Researcher: The target is an HPt domain-containing protein from Sphingomonadaceae, and the site is a mostly helical surface mixing hydrophobic and polar side chains.

The target sequence is: MGQGGNSVVNWTTFGQTRSLIGNDFVKILGHYRDDAARYVVAVEQAYKLRDAVSMVRPAHTLKGDSLQFGGEALGRLAEHIEHSARRCVETQSAPDKLDAEIIRLRPLLIETLAEFERELTRSQPVPLRRPAAAGFGRKQG

The starting minibinder, 66 residues long, is: GVSDRAVRTLELMLQMEPRYLSPSIINHVLSKFPKHEADAIGDLIAKYIAGEISREEALRRMKGLR

Here is the predicted structure of the unmutated complex.
């Protein structure tokens, strides 16, 4: 897991967090997936409305949560968005220079989550794919 | 005293830069330890994150509790 640098995922951090959390890791990563999607939507909508104040918290939380699991590229993108939004708040100006960053959020989240899922399924003989959409027996006990 | 497991858990947290350690993950991890160990880890990691003590000092203090 020493692949480093500018990769989408920092696998050293991913492994450290997995070791810290233990048996609940998959569940907690699932909560991150759902929360990160909501934060991306919140940032996108706030930016569409030119509302720097509303961008700050979701960008900040997306940054911290992503970095915690090793979502390095997404975390750094969220950090840039957060810092830019904070500057707009401080200067009472509308955020208008983040089009490229905002467009990258959703594809990068999808890529990050796909990398996490691939890693989780590498060692699982019967992987549990995407939850409900997988159709894997809603009728379990 | 504190167990070797508690020392290793703190050591692992300290290998991570503060920006990678969320309060929710820390609290989840601490919930798996008896109170005296959770309190020791929690106090030291909070001080490390705040920049009040170095990684080396946090480990020194924790090992002194063994």
């Amino acid at each position: 897991m020493g692949q480093g640098g500018n990769s989408v995922v920092n696998w050293t951090t991913f492994g450290q967090t997995r070791s810290l959390i233990g048996n609940d890791f998959v569940k907690i990563l699932g909560h991150y997936r759902d929360d990160a999607a909501r934060y991306v939507v919140a940032v996108e909508q706030a930016y569409k409305l030119r509302d720097a104040v509303s961008m700050v918290r979701p960008a900040h939380t997306l940054k911290g949560d992503s970095l915690q699991f090793g979502g390095e590229a997404l975390g750094r993108l969220a950090e840039h968005i957060e810092h830019s939004a904070r500057r707009c708040v401080e200067t009472q100006s509308a955020p208008d220079k983040l089009d490229a960053e905002i467009i990258r959020l959703r594809p990068l989240l999808i890529e990050t989550l796909a990398e996490f899922e691939r890693e989780l399924t590498r060692s699982q003989p019967v992987p549990l794919r995407r939850p409900a959409a997988a159709g894997f027996g809603r009728k379990q006990g | 005293g504190v167990s070797d497991r508690a020392v290793r858990t703190l050591e692992l947290m300290l290998q991570m830069e503060p920006r990678y350690l969320s309060p929710s993950i820390i609290n989840h991890v601490l919930s798996k330890f008896p109170k005296h160990e959770a309190d020791a880890i929690g106090d030291l990691i909070a001080k490390y994150i705040a920049g009040e003590i170095s990684r080396e000092e946090a480990l020194r203090r924790m090992k002194g509790l063994r």

Modeller: Each round alters the incumbent, the best design so far. All structures and binding outcomes here are computed estimates, and none has been measured.

Researcher: Binder Leu12, in the first helix, rests on target Leu20. Binder Tyr20, in the following loop, contacts target Thr13 and Leu67 and hydrogen-bonds to Glu72. Assume L12F/Y20F is introduced. Is binding predicted to drop?

Modeller: Yes, sharply, and no reliable bound arrangement emerges. Losing the tyrosine hydroxyl may matter, but this round cannot separate the two substitutions.

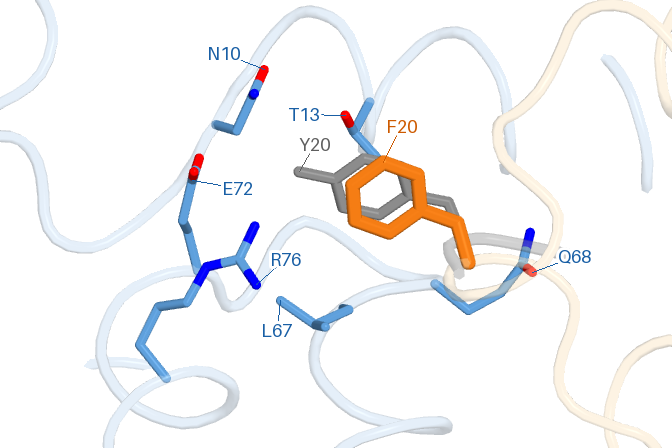
Y20F is shown with the old side chain gray, the new one orange, and target residues, including Thr13, Leu67 and Glu72, blue. Here and below, any dashes link polar atoms that lie close in one sampled model; only those that persist from model to model count as bonds in the text.

Researcher: How would you characterise the impact of L12F alone, replacing that leucine against target Leu20?

Modeller: The modelled complex is destabilised. Phe12 reaches target Ser19 as well as Leu20, but binder His28 loses target Ile21. The ring may be too bulky here. The pair fares worse still, suggesting that Y20F adds its own cost.

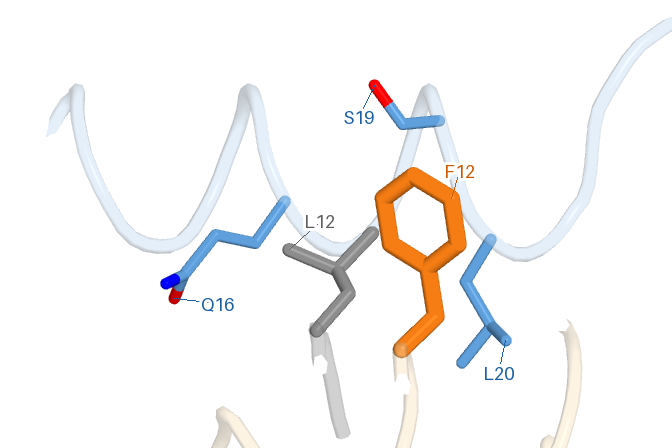
L12F is shown beside target Gln16, Ser19 and Leu20.

Researcher: Binder Gln15, in the first helix, only grazes target Gln16. Is Q15R something I'd regret ordering?

Modeller: Probably; predicted binding gets worse. Arginine makes the same glancing contact, so the contacts don't explain the decline.

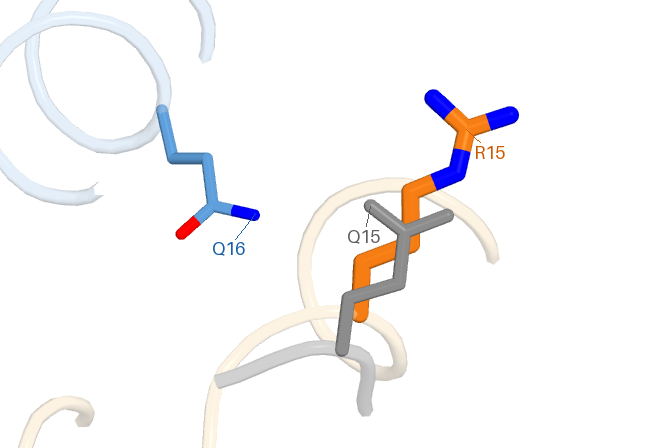
Q15R is shown near target Gln16.

Researcher: In the second helix, binder His28 lies against target Ile21, Asp24 and Ile28, hydrogen-bonding to Asp24. Suppose Q15I/H28M replaces it and the peripheral Gln15. Does predicted binding fall?

Modeller: Yes, steeply, and the binder can't be placed with confidence. Methionine cannot reproduce histidine's hydrogen bond, a plausible cause, though Q15I may contribute.

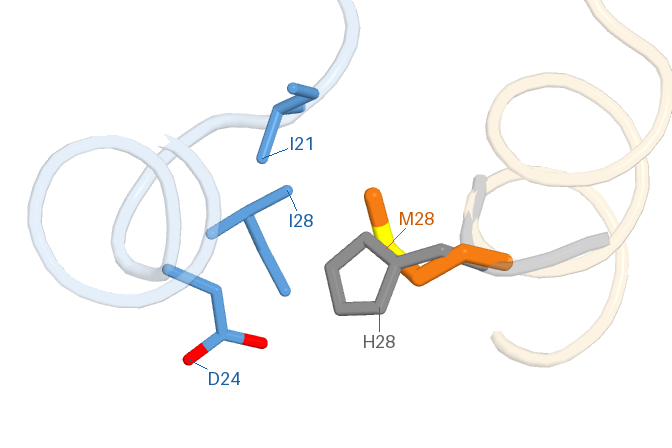
H28M is shown with target Ile21, Asp24 and Ile28.

Researcher: Binder Lys32, further along that helix, has no consistent target partner. What does K32L do to the bound state?

Modeller: It is predicted to destabilise it. Leucine brushes target Ile21 and Asp24, while the binder loses His28's hydrogen bond to Asp24 and Arg19's salt bridge to target Glu79. A positive charge may suit the surroundings of Asp24 better than a hydrocarbon does.

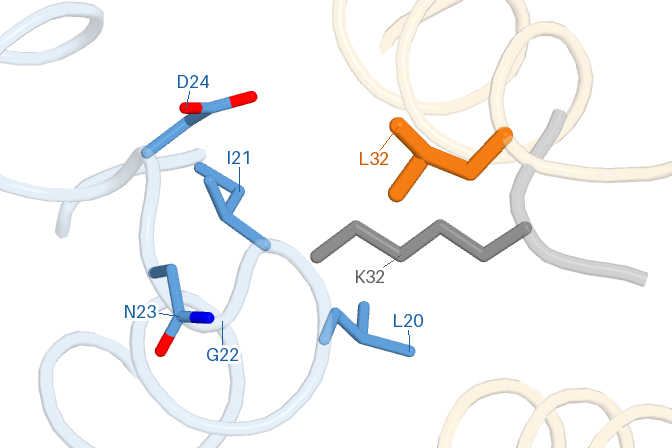
K32L is shown near target Ile21 and Asp24.

Researcher: Binder Ile25, also in the second helix, sits against target Ile21 and Gln68. Would I regret ordering I25V?

Modeller: No, predicted binding improves greatly, and this becomes the incumbent. Valine keeps both contacts and adds target Phe69. Binder Tyr20 gains a backbone hydrogen bond to target Gln68, and binder Val29 reaches target Ile21 as His28 leaves it. Removing one carbon probably lets the helix settle more snugly while keeping a branched, hydrophobic side chain.

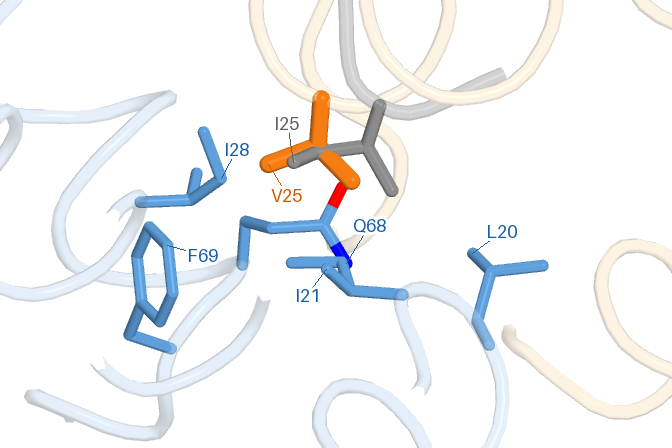
I25V is shown among target Ile21, Gln68 and Phe69.

Researcher: Ser22, in the binder's loop, hydrogen-bonds to target Asp65 and has a backbone bond to Gln68. Assume S22V/V25E replaces it and the valine on target Ile21, Gln68 and Phe69. Is binding expected to drop?

Modeller: Yes, heavily, with no dependable model of the complex. Valine lacks serine's hydroxyl, and glutamate would bring charge into a largely hydrophobic patch. Either could be responsible.

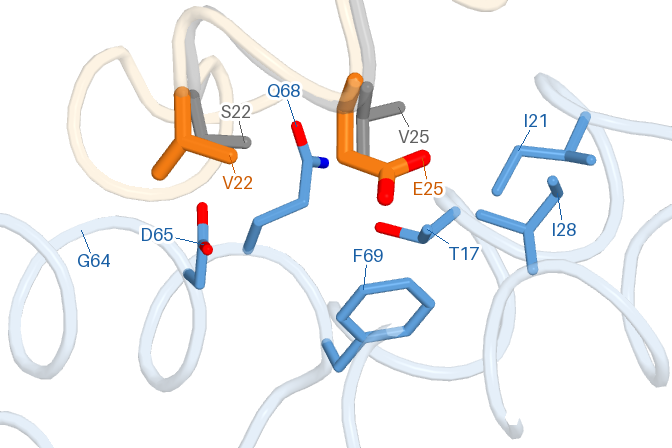
S22V/V25E is overlaid on the incumbent's pose, near target Ile21, Asp65, Gln68 and Phe69.

Researcher: In the same loop, Met16 leans on target Gln16 and Leu21 skims target Gln68. How does M16L/L21P affect the bound state?

Modeller: It is strongly destabilised in the prediction. Leu16 retains target Gln16 and Pro21 meets target Leu20, but binder Tyr20 loses its hydrogen bonds to Gln68 and Glu72. Binder Arg19 also approaches the like-charged target Arg76. Proline's constrained backbone may reshape the loop, although its effect isn't isolated.

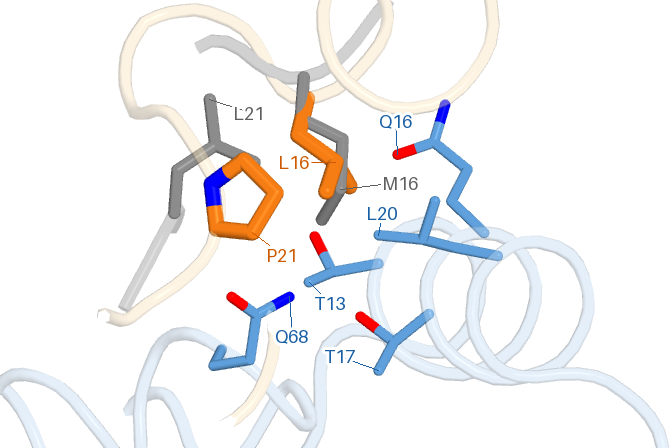
M16L/L21P is shown with target Gln16, Leu20 and Gln68.

Researcher: In the incumbent, loop residue Arg19 makes only faint contact with target Leu67 and Glu72. Is R19E an order I'd regret?

Modeller: No, it improves predicted binding and joins I25V in the incumbent. Glu19 forms a salt bridge with target Arg76, which also gains a hydrogen bond with binder Tyr20. That pairing apparently outweighs having the negative target Glu79 nearby.

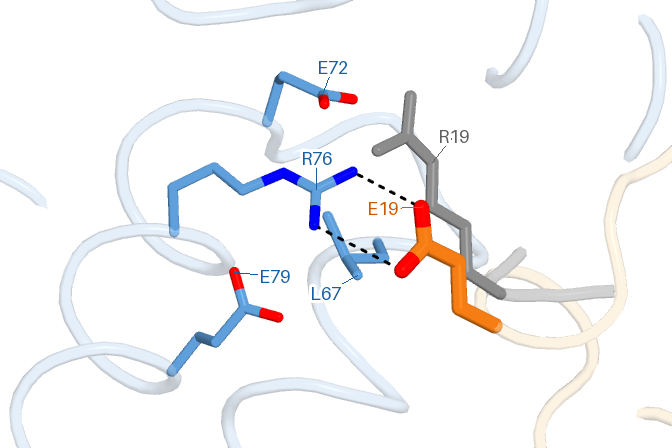
R19E is shown with target Leu67, Glu72, Arg76 and Glu79.

Researcher: Binder Leu12 still touches target Leu20, and Met16 now contacts target Gln16 and Thr17. With L12Q/M16F, is binding predicted to weaken?

Modeller: No, it's predicted to strengthen, and both substitutions carry forward. Gln12 keeps Leu20 and hydrogen-bonds to target Ser19, while Phe16 spans target Thr13, Gln16 and Thr17. Binder Tyr20 gives up its backbone bond to Gln68. The new polar bond, the ring's broader coverage, or both may account for the gain.

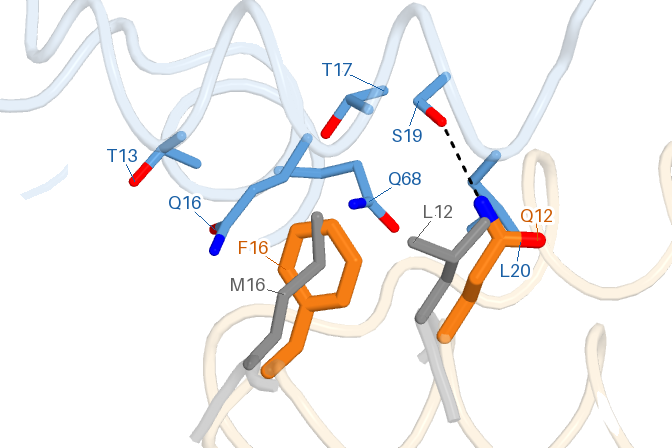
L12Q/M16F is shown along target Thr13, Gln16, Thr17, Ser19 and Leu20.

Researcher: How would you describe the effect of S22K, replacing the binder serine bonded to target Asp65 and Gln68?

Modeller: The computed complex is less stable. Lysine makes a salt bridge with Asp65, retains Gln68 and reaches target Gly64. However, binder Tyr20, Val25 and Val29 lose target Thr13, Phe69 and Ile21, respectively. Accommodating the longer chain seems to cost more packing than the salt bridge repays.

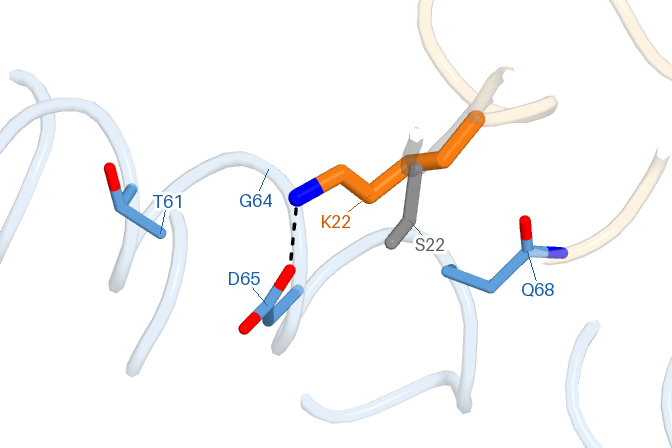
S22K is shown beside target Gly64, Asp65 and Gln68.

Researcher: Binder Gln12 bonds to target Ser19 and rests on Leu20. Would I be sorry to order Q12F?

Modeller: Probably; binding is predicted to worsen. The ring touches target Gln16, Ser19 and Leu20, but the Ser19 hydrogen bond disappears, as does binder Val29's contact with target Ile21. New hydrogen bonds elsewhere apparently don't compensate.

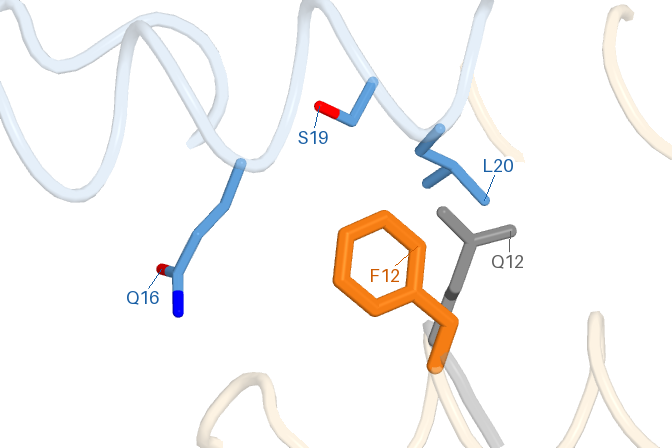
Q12F is shown with target Gln16, Ser19 and Leu20.

Researcher: Assume Q12W replaces that same glutamine at target Ser19 and Leu20. Does predicted binding drop?

Modeller: Yes, by a lot. Tryptophan touches the same residues as phenylalanine and hydrogen-bonds to the backbone of target Gln16, yet binder Val29 again loses Ile21. Together with both phenylalanine-only variants, this suggests that large rings here disturb the fit elsewhere.

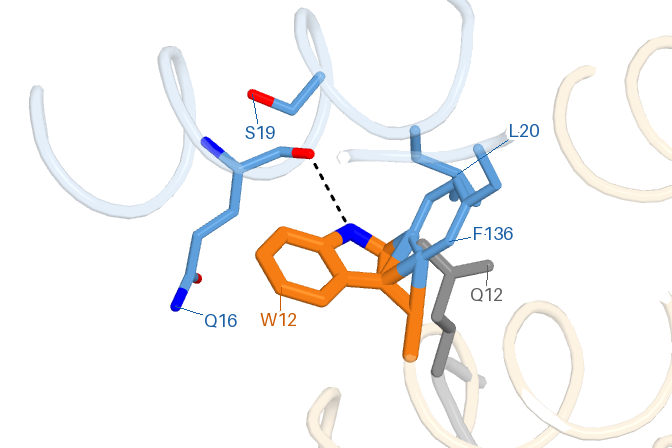
Q12W is shown with target Gln16, Ser19, Leu20 and Phe136.

Researcher: Binder Phe16 covers target Thr13, Gln16 and Thr17, while Glu19 touches target Leu67 and pairs with Arg76. What is the impact of F16L/E19F on the complex?

Modeller: It is predicted to be greatly destabilised. Leu16 keeps only Gln16, and Phe19 only Leu67. Target Arg76 loses both the salt bridge and its bond with binder Tyr20. Reduced coverage and lost charge pairing could each contribute.

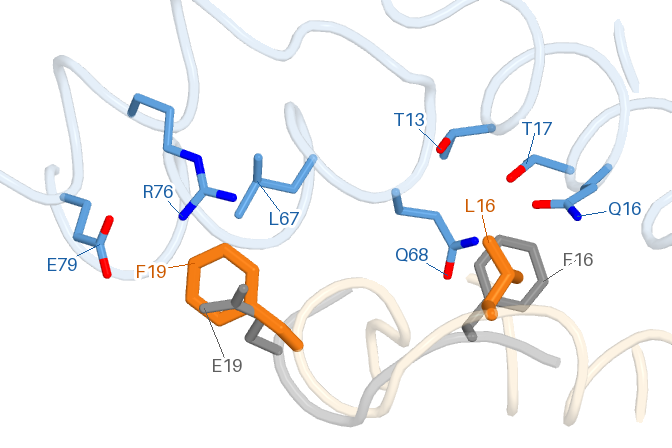
F16L/E19F is shown with target Thr13, Gln16, Leu67 and Arg76.

Researcher: His36, in the binder's third helix, makes no lasting contact with the target. Would I regret H36N?

Modeller: Not really; predicted binding is about the same, and the incumbent stays. Asparagine finds no steady partner either, as expected away from the interface.

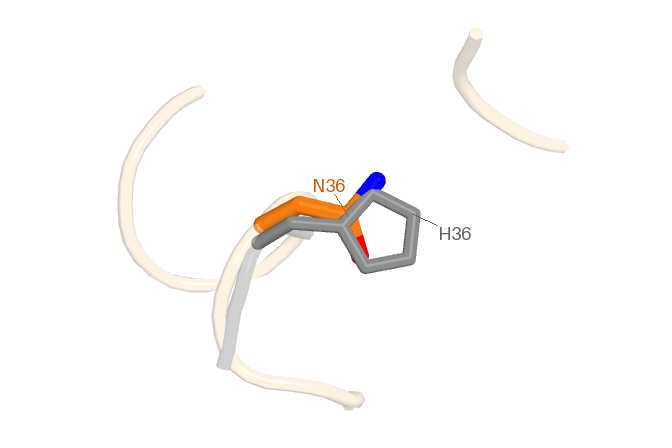
H36N is shown, with no target residue close enough to draw.

Researcher: Binder Val29, in the second helix, sits on target Leu20 and Ile21. If V29L is introduced, is binding predicted to fall?

Modeller: No, it's predicted to stay roughly level, so the incumbent keeps valine. Leucine holds Leu20 but not Ile21, while binder Phe16 gains Leu20. Those changes may offset each other.

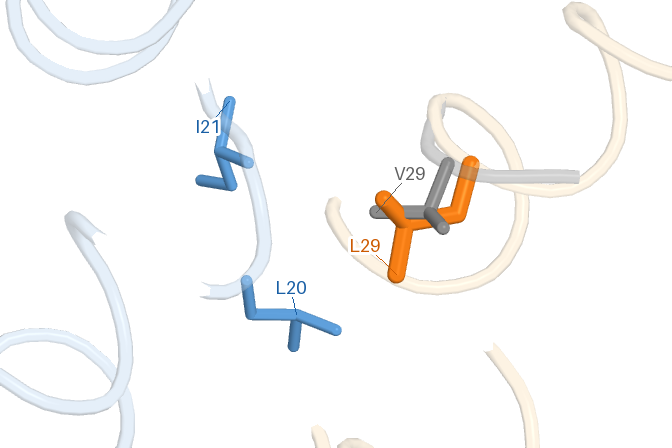
V29L is shown against target Leu20 and Ile21.

Researcher: Binder Ser22 engages target Asp65 and Gln68, and Val25 meets target Ile21, Gln68 and Phe69. How does the bound state fare with S22Y/V25Y?

Modeller: It is severely destabilised in the prediction, leaving the binder's placement uncertain. Two large rings probably cannot fit where small residues sit, though neither can be blamed alone.

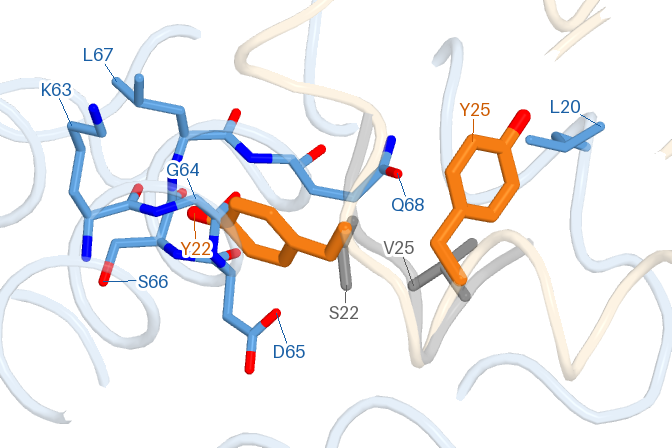
S22Y/V25Y is overlaid on the incumbent's pose, near target Leu20, Asp65 and Gln68.

Researcher: Binder Tyr20 contacts target Thr13 and Leu67 and hydrogen-bonds to Glu72 and Arg76, while Phe16 lies over target Thr13, Gln16 and Thr17. Is F16T/Y20D something I'd regret?

Modeller: Probably; predicted binding is far worse. Thr16 merely brushes target Gln68, Asp20 keeps only Leu67, and binder Glu19 loses its salt bridge. Removing both rings likely strips away much of the loop's packing surface.

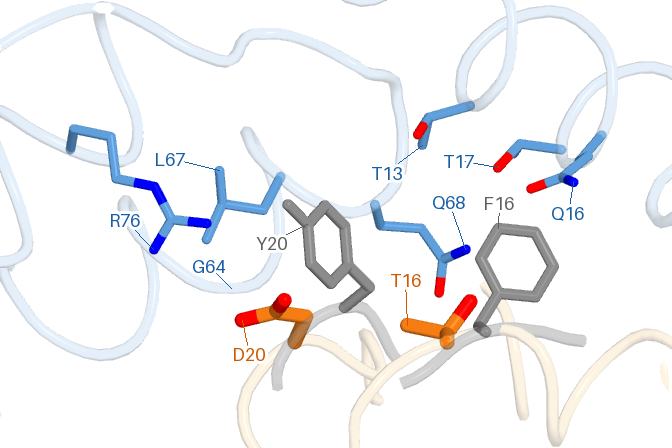
F16T/Y20D is shown with target Thr13, Gln16, Leu67, Gln68 and Arg76.

Researcher: Which design ranks highest overall?

Modeller: The one carrying L12Q/M16F/R19E/I25V, which has a confidently modelled interface and is predicted to bind far better than the start.

Its sequence is: GVSDRAVRTLEQMLQFEPEYLSPSVINHVLSKFPKHEADAIGDLIAKYIAGEISREEALRRMKGLR

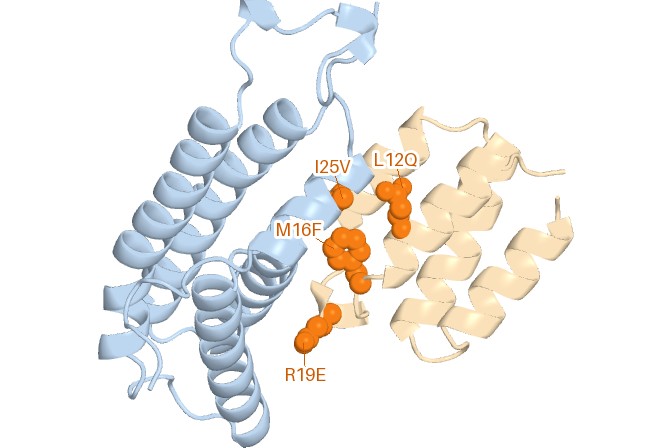
The whole complex is shown with the target pale blue, the binder pale orange, and the L12Q/M16F/R19E/I25V side chains as orange spheres.

Researcher: What does this target want from a binder?

Modeller: The predictions favor small residues at two binder positions: a hydrophobic Val25 against target Ile21, Gln68 and Phe69, and a polar Ser22 bonding to target Asp65 and Gln68. In the loop they also favor an acidic Glu19 facing target Arg76, and Tyr20, whose ring packs while its hydroxyl can bond to target Glu72 and Arg76. Polar Gln12 and aromatic Phe16 are favored as a pair, along the target helix from Thr13 to Leu20.

Binder Met13 and Val29 supply hydrophobic cover for target Leu20, with leucine tolerated at 29. In the best design's model, target Asp24 takes a hydrogen bond from binder His28 and a salt bridge from Lys32.

The predictions disfavor aromatic rings at binder position 12, arginine at 15, lysine at 22 and leucine at 32. Paired substitutions also caution, less specifically, against charge or bulk at 25, proline at 21, and replacing Phe16, Tyr20 or His28. An added contact is not enough when the surrounding interface loosens to make room for it.